Designing a nanobody against a DUF1330 domain protein

An aspartate sits in an acidic loop of the target, a DUF1330 domain-containing protein from Rhodospirillales. Beside the loop, a helix and nearby strands offer largely nonpolar side chains. All structures and binding effects here come from prediction, not laboratory measurement.

Target: MAAYVIYNLTELVDEKAMGDYVQKFNAMFGKYDGKVLAIAPDFDVLEGDWNAERVVIIEFADMHALKRWHDADEYHPLIKLRQSAARGDMIALTGLG

Starting nanobody, the first lead: QVQLVESGGGLVQAGGSLRLSCAASGSSLNDFIIGWYRQAPGKQREVVATSRIRGRATYADSVKGRFTISRDNDKNTVDLQMNNLKPEDTADYYCRAIDVRDYWYPFYYWGQGTQVTVSS

The two are predicted to dock like this:
């Protein structure tokens, strides 16, 4: 069953650090077989309060594949870099199909 | 590329109103998300309101119902109407633009700021 990361970036704090993160992410991400479905700076709030600057959605073949990426030793320093560059929340969930 | 110039700041009494304007040059705002931010002395910069291209405007909880962001694509401006101003609204106000076509490596364009002082 497909697994999904949803990253809700609420505030970009350091634009240069975010640029560095994106370059490093793009350099390593290809070996993890994830597919970026959305990088959405523009969206419509249909209901409730949704305060974000950017929403990112990434699809993986399953939760094991997702966690292979997220828990990878090489990704850990990138997590710290991303968190220094922006505030946000990231969740992982399993799809229905 | 795009250049942003804020105007409309000043000194106003509590309960009063001000209208800030962010004028853009060098590019049309049609492909940009525009936000108003503020920074009080000694505090971190915070988002106040965001004007999206296809979505509705969003607001910080502290300004909902008092501030209104509006976009005028013909004048290439984004304005912030600030009503019922409070001393805690005192800050430097900044306009920021994000080019949605550059989704992987966002360039954020900032104006120079305009100061708002709300006296009690």
């Amino acid at each position: 069953m497909a697994a999904y990361v949803i990253y809700n970036l609420t505030e970009l704090v350091d634009e240069k650090a975010m640029g560095d993160y994106v370059q490093k992410f793009n350099a390593m991400f290809g070996k993890y077989d994830g597919k970026v479905l959305a990088i959405a700076p523009d969206f419509d709030v249909l209901e409730g309060d949704w305060n974000a600057e950017r929403v990112v959605i990434i699809e993986f073949a399953d939760m094991h594949a997702l966690k292979r990426w997220h828990d990878a030793d090489e990704y850990h320093p990138l997590i710290k870099l991303r968190q220094s560059a922006a505030r946000g929340d990231m969740i992982a969930l399993t799809g229905l199909g | 590329q795009v250049q942003l110039v804020e105007s409309g700041g000043g000194l106003v009494q509590a309960g009063g109103s001000l209208r800030l304007s962010c004028a853009a040059s060098g590019s049309s705002l049609n492909d940009f998300i525009i936000g108003w931010y503020r920074q009080a002395p000694g505090k971190q910069r915070e988002v106040v309101a965001t004007s999206r291209i296809r979505g509705r405007a969003t607001y910080a909880d502290s300004v909902k119902g008092r501030f209104t962001i509006s976009r005028d694509n013909d004048k290439n401006t984004v304005d912030l109407q600030m009503n019922n101003l409070k001393p805690e609204d005192t800050a430097d106000y900044y306009c920021r633009a994000i080019d949605v076509r550059d989704y992987w490596y966002p360039f954020y364009y900032w104006g120079q700021g305009t100061q708002v002082t709300v006296s009690s």

Numbering is sequential along each chain rather than by an antibody scheme. Residues belong to the nanobody unless marked as the target's. Initially, CDR2 lies along the acidic loop around target Asp42, while CDR3 reaches the helix and strands.

Do Ile53→Val and Arg54→Ile, both in CDR2, leave binding intact?

Result: Yes, and predicted binding improves. Both positions keep their backbone hydrogen bonds to target Asp42. Position 54 trades a salt bridge with that aspartate for packing against target Asp42 and Phe43, and Val100 also reaches target Asp42, although Arg52 loses its hydrogen bonds. Nonpolar packing may suit this spot despite its charge. Both substitutions are carried forward as the current lead.

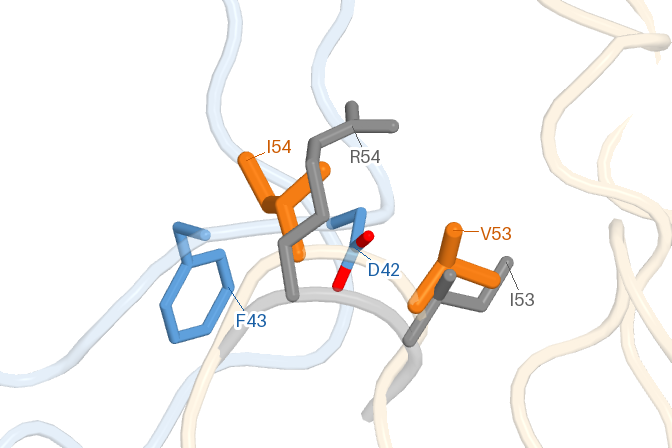
Arg54→Ile and Ile53→Val beside target Asp42 and Phe43, with old side chains gray, new ones orange and target residues blue. These views use one predicted model apiece and draw its polar contacts as dashes; the text counts only contacts that most of the models share.

Would a variant with Ile33→Tyr, Tyr103→Phe and Pro106→Glu bind better or worse than the current lead?

Result: Far worse, by prediction, with no reliable placement on the target. In the lead, CDR1's Ile33 rests on target Pro41 and Asp42, Tyr103 on target Ile39, and Pro106 on target Leu12, Met18 and Arg54. Extra bulk at 33 or a charge at 106 could disrupt that fit. The lead stays.

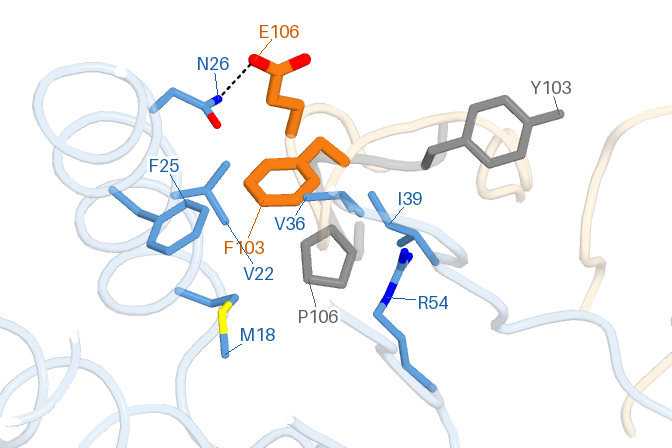
Tyr103→Phe and Pro106→Glu near target Met18, Val22, Ile39 and Arg54.

Is the variant with Ile33→Leu, Ile54→Ser and Tyr103→Phe worse at binding?

Result: Yes, it is predicted to be much worse, and is dropped. Its position on the target is uncertain. Serine is probably too small to replace Ile54 against target Phe43, though Phe103, shared with the previous variant, is also a suspect.

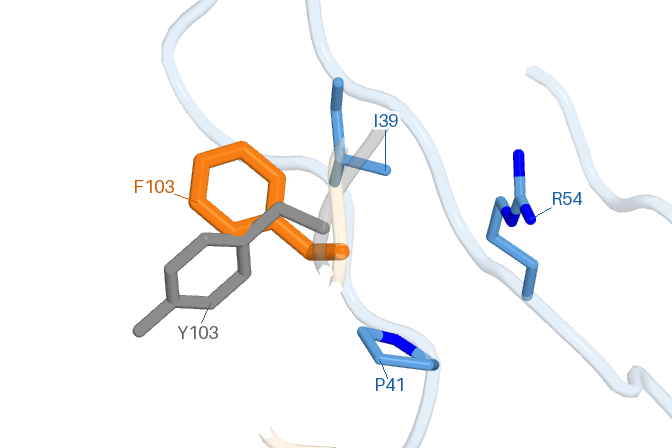
Tyr103→Phe beside target Ile39, Pro41 and Arg54.

How do Ile33→Leu and Tyr103→Arg change affinity?

Result: They probably leave it unchanged, so the lead stays. Leu33 packs on target Asp42 but no longer Pro41. Arg103 only grazes target Ile39 and lacks the backbone hydrogen bond Tyr103 made to target Arg54. Elsewhere, Tyr108 loses its hydrogen bond to target Glu53, while framework Lys64 pairs with target Asp49 and Trp110 bonds to target Glu15, perhaps compensating.

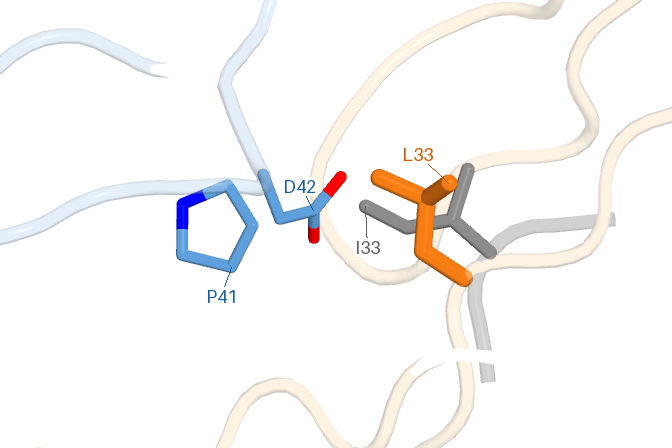
Ile33→Leu beside target Pro41 and Asp42.

How does a variant with Gly55→Ala, Arg56→Asn and Ile98→Thr compare?

Result: It is expected to bind far more weakly, has no dependable docked position, and is set aside. Gly55 lies close to the acidic loop, where a methyl group may not fit, and asparagine cannot reproduce Arg56's salt bridge to target Asp44. Ile98, in CDR3, only brushed target Arg54.

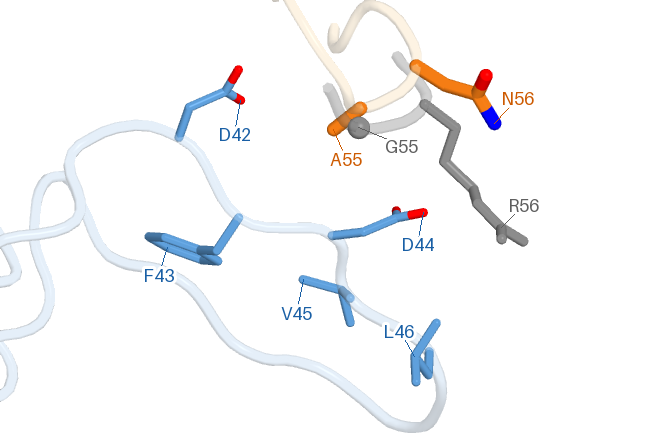
Gly55→Ala and Arg56→Asn along target Asp42 to Leu46.

Do Ile98→Thr, Tyr103→Thr and Pro106→Thr leave binding intact?

Result: Yes, predicted binding is essentially untouched, and the lead stays. Thr98 makes no lasting contact, and the other threonines only skim target Ile39, Gly19 and Val22. The same Lys64 and Trp110 contacts appear, perhaps offsetting lost packing. Tolerance of Thr98 here points toward CDR2 as the previous variant's problem.

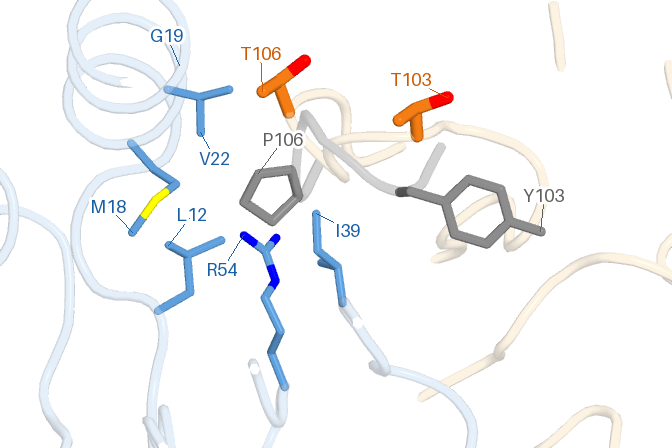
Pro106→Thr and Tyr103→Thr near target Leu12, Gly19, Val22, Ile39 and Arg54.

Would the Ile54→Phe, Arg96→Gln variant bind better or worse?

Result: Much worse in the prediction, which finds no convincing complex, so the lead is kept. Glutamine removes the charge behind Arg96's salt bridge to target Glu53, while a phenyl ring may be too large where Ile54 meets target Phe43. Either could be responsible.

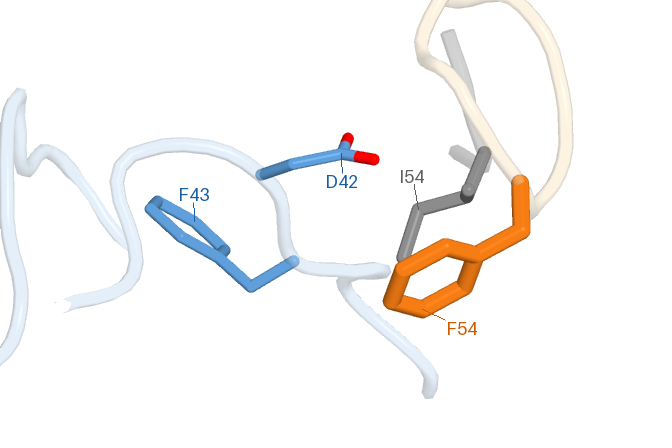
Ile54→Phe beside target Asp42 and Phe43.

Is the Gly55→Pro, Thr58→Ile variant worse at binding?

Result: Yes, far worse as modelled, and it is discarded. No trustworthy arrangement emerges. Thr58 had only slight contact with target Val45. Proline restricts the backbone and lacks an amide hydrogen, so it may distort the CDR2 turn whose backbone bonds to target Asp42 and Asp44.

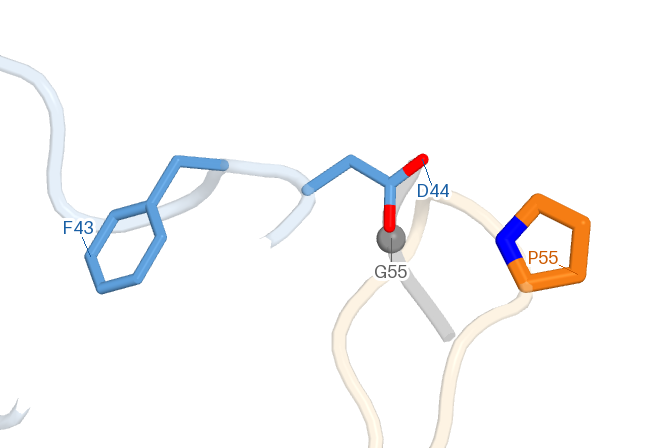
Gly55→Pro laid onto the earlier design's pose, beside target Phe43 and Asp44.

How do Arg56→Lys, Ile98→Val and Phe107→Arg change affinity?

Result: They are predicted to raise it, and this variant becomes the current lead. Position 56 keeps its backbone bond to target Asp44 but exchanges the salt bridge for packing on target Val45 and a hydrogen bond to its backbone. Val98 and Arg107 lose their predecessors' faint contacts. The Lys64 and Trp110 contacts return, but they also accompanied neutral variants, so the fit at target Val45 is a likelier, though unproven, explanation.

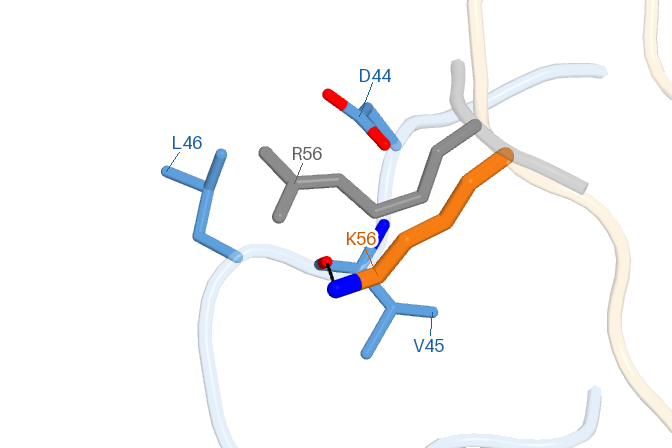
Arg56→Lys beside target Asp44, Val45 and Leu46.

How does the Val53→Lys, Arg96→Lys variant compare with the current lead?

Result: Its computed binding is weaker, and it is not kept. Lys53 retains the backbone bond to target Asp42, and Lys96 the salt bridge to target Glu53. However, Lys56 leaves target Val45 and Trp110 loses target Glu15, suggesting that preserving local bonds need not preserve the wider fit.

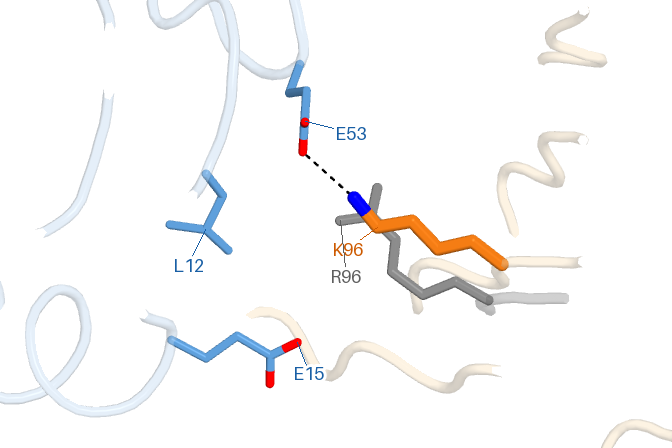
Arg96→Lys near target Leu12, Glu15 and Glu53.

Do Tyr103→Thr and Trp104→Asp leave binding intact?

Result: No, they severely impair predicted binding, so the lead stands. Trp104 spreads across target Val22, Phe25, Asn26, Val36 and Ile39, a mostly hydrophobic patch that small, charged aspartate hardly reaches. Thr103 gives up packing on target Ile39 and Pro41, but was tolerated earlier, making the lost tryptophan the likelier cause.

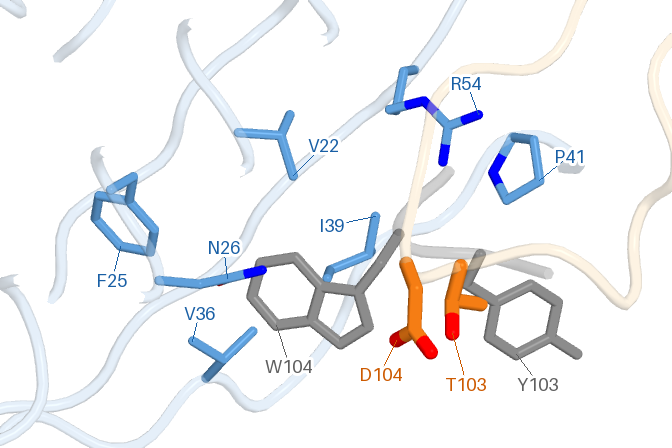
Trp104→Asp and Tyr103→Thr near target Val22, Phe25, Val36, Ile39 and Pro41.

Would the Lys56→Arg, Val100→Ile variant bind better or worse?

Result: Better, by prediction, and it becomes the current lead. Arg56 keeps the hydrogen bonds to target Asp44 and Val45, though not the packing on the latter. In CDR3, Ile100 covers target Asp42 as well as Pro41, where valine reached only the proline. Its extra carbon plausibly fills a gap, although arginine may contribute too.

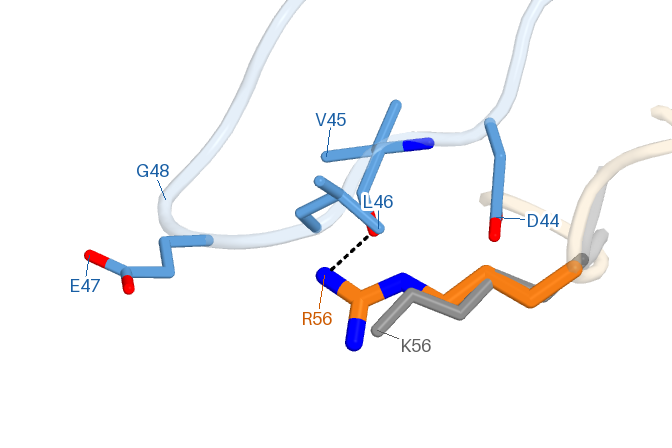
Lys56→Arg beside target Asp44, Val45, Leu46 and Glu47.

Is the Gly55→Ser, Tyr105→Asp variant worse at binding?

Result: Yes, it is predicted to be far worse, and the lead stays. Ser55 adds hydrogen bonds to target Asp44 and Val45, but Arg56 loses its bond to target Asp44. Asp105 abandons tyrosine's packing on target Val22 and Gln23, and Trp104 also slips off target Val22. The new polar contacts apparently cannot repay these losses.

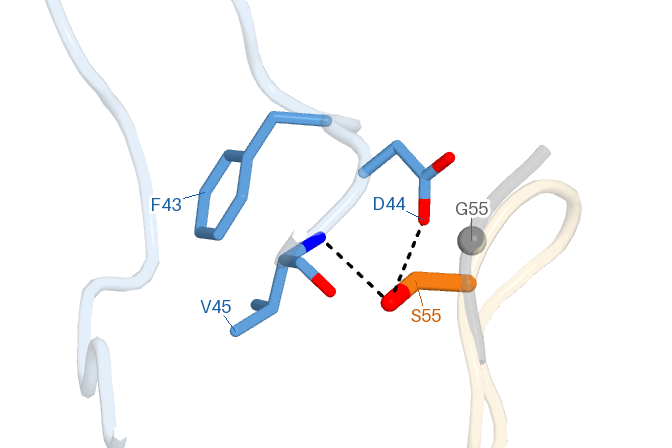
Gly55→Ser beside target Phe43, Asp44 and Val45.

How do Val53→Ile and Pro106→Ala change affinity?

Result: They probably lower it sharply, and neither is kept. Ile53 holds the backbone bond to target Asp42, but alanine loses most of proline's contact with target Arg54. Arg56 also loses target Val45, and Ile100 loses target Asp42. Since an earlier lead tolerated Thr106, the contacts do not fully explain so large a drop.

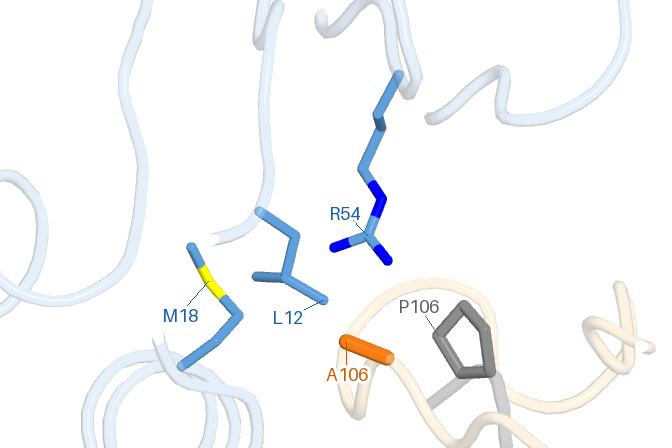
Pro106→Ala near target Leu12, Met18 and Arg54.

How does a variant with Leu29→Ile, Phe32→Tyr and Trp104→Ser compare?

Result: It binds far more weakly in the model and is dropped. The CDR1 positions have no stable target contact before or after. Ser104 merely brushes target Val22 and Arg54, vacating the hydrophobic patch despite new contacts from its neighbors. Serine is uncharged, so lost bulk seems a sufficient explanation.

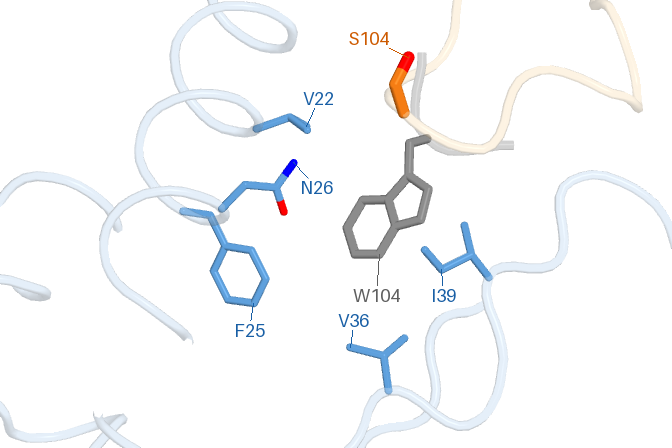
Trp104→Ser facing target Val22, Phe25, Asn26, Val36 and Ile39.

Do Tyr103→Asn and Tyr108→Asp leave binding intact?

Result: No, predicted binding deteriorates greatly, with no well-defined complex, and the lead stays. Tyr103 lay on target Pro41, and Tyr108 on target Leu12 and Glu15. Aspartate at 108 would replace a ring with negative charge beside that glutamate, a plausible source of repulsion.

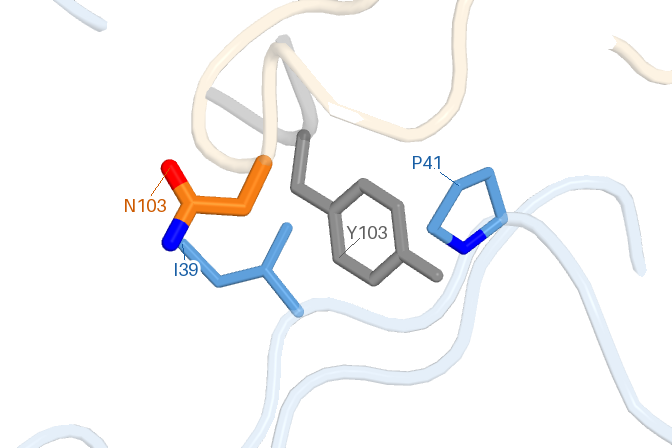
Tyr103→Asn beside target Ile39 and Pro41.

Would the Tyr105→Met, Tyr108→Phe variant bind better or worse?

Result: Much worse, as computed, so it is not adopted. Met105 packs on target Gly19 and Val22 instead of Val22 and Gln23. Phe108 preserves tyrosine's packing, while Trp110 loses its bond to target Glu15. These modest changes do not readily explain the size of the loss.

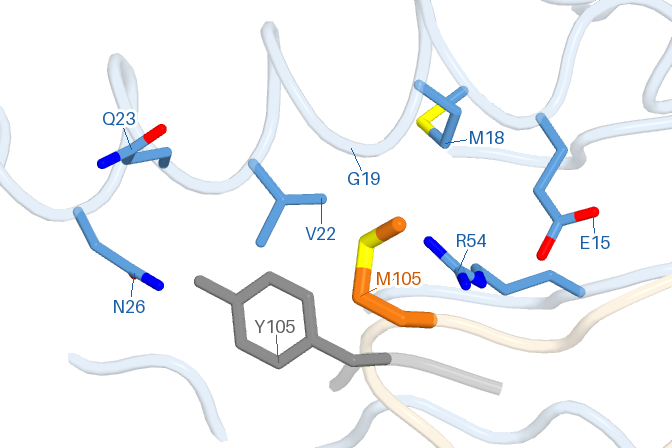
Tyr105→Met near target Gly19, Val22 and Gln23.

Is the variant with Tyr103→Thr, Trp104→Ser and Tyr105→Phe worse at binding?

Result: Yes, its predicted binding is far worse, and the lead stays. Thr103 and Ser104 only graze target Ile39, and Phe105 keeps target Val22 but loses Gln23. Once again, the hydrophobic patch goes largely uncovered.

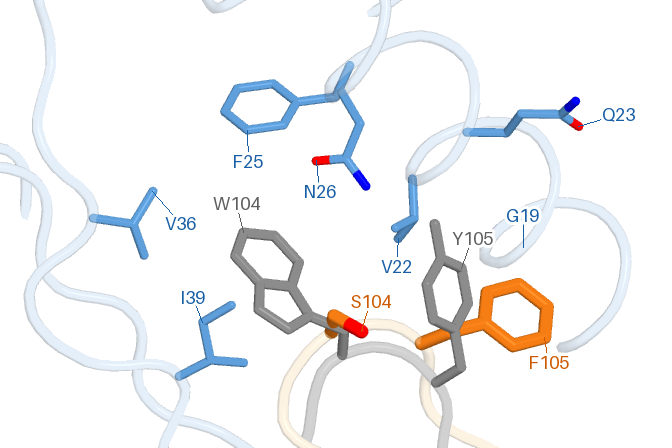
Tyr105→Phe and Trp104→Ser near target Val22, Gln23, Phe25 and Ile39.

The best design overall is the lead reached with Lys56→Arg and Val100→Ile. It differs from the start by Ile53→Val, Arg54→Ile, Ile98→Val, Val100→Ile and Phe107→Arg, and is predicted to bind far better, with moderate confidence in its interface.

Final nanobody: QVQLVESGGGLVQAGGSLRLSCAASGSSLNDFIIGWYRQAPGKQREVVATSRVIGRATYADSVKGRFTISRDNDKNTVDLQMNNLKPEDTADYYCRAVDIRDYWYPRYYWGQGTQVTVSS

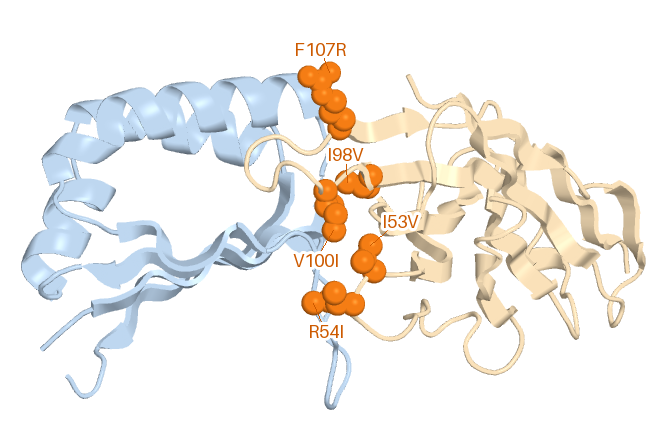
The final complex, with the target pale blue, the nanobody pale orange and side chains that differ from the start as orange spheres.

What does this target want from a binder? Since substitutions came in groups, each preference is an inference. On the acidic loop, the predictions favor CDR2 backbone hydrogen bonds to target Asp42 and Asp44, aliphatic packing from Val53, Ile54 and Ile100 near target Pro41 to Phe43, glycine at 55, and arginine or lysine at 56. Across the helix and strands, they favor a large aromatic at 104, flanked by Tyr105, Pro106 and Tyr108, with Arg96 pairing with target Glu53. Positions 98 and 103 are more forgiving. They disfavor shrinking Trp104, replacing Gly55, putting acidic side chains at 104 to 106 or at 108, and assuming that a conservative substitution is harmless.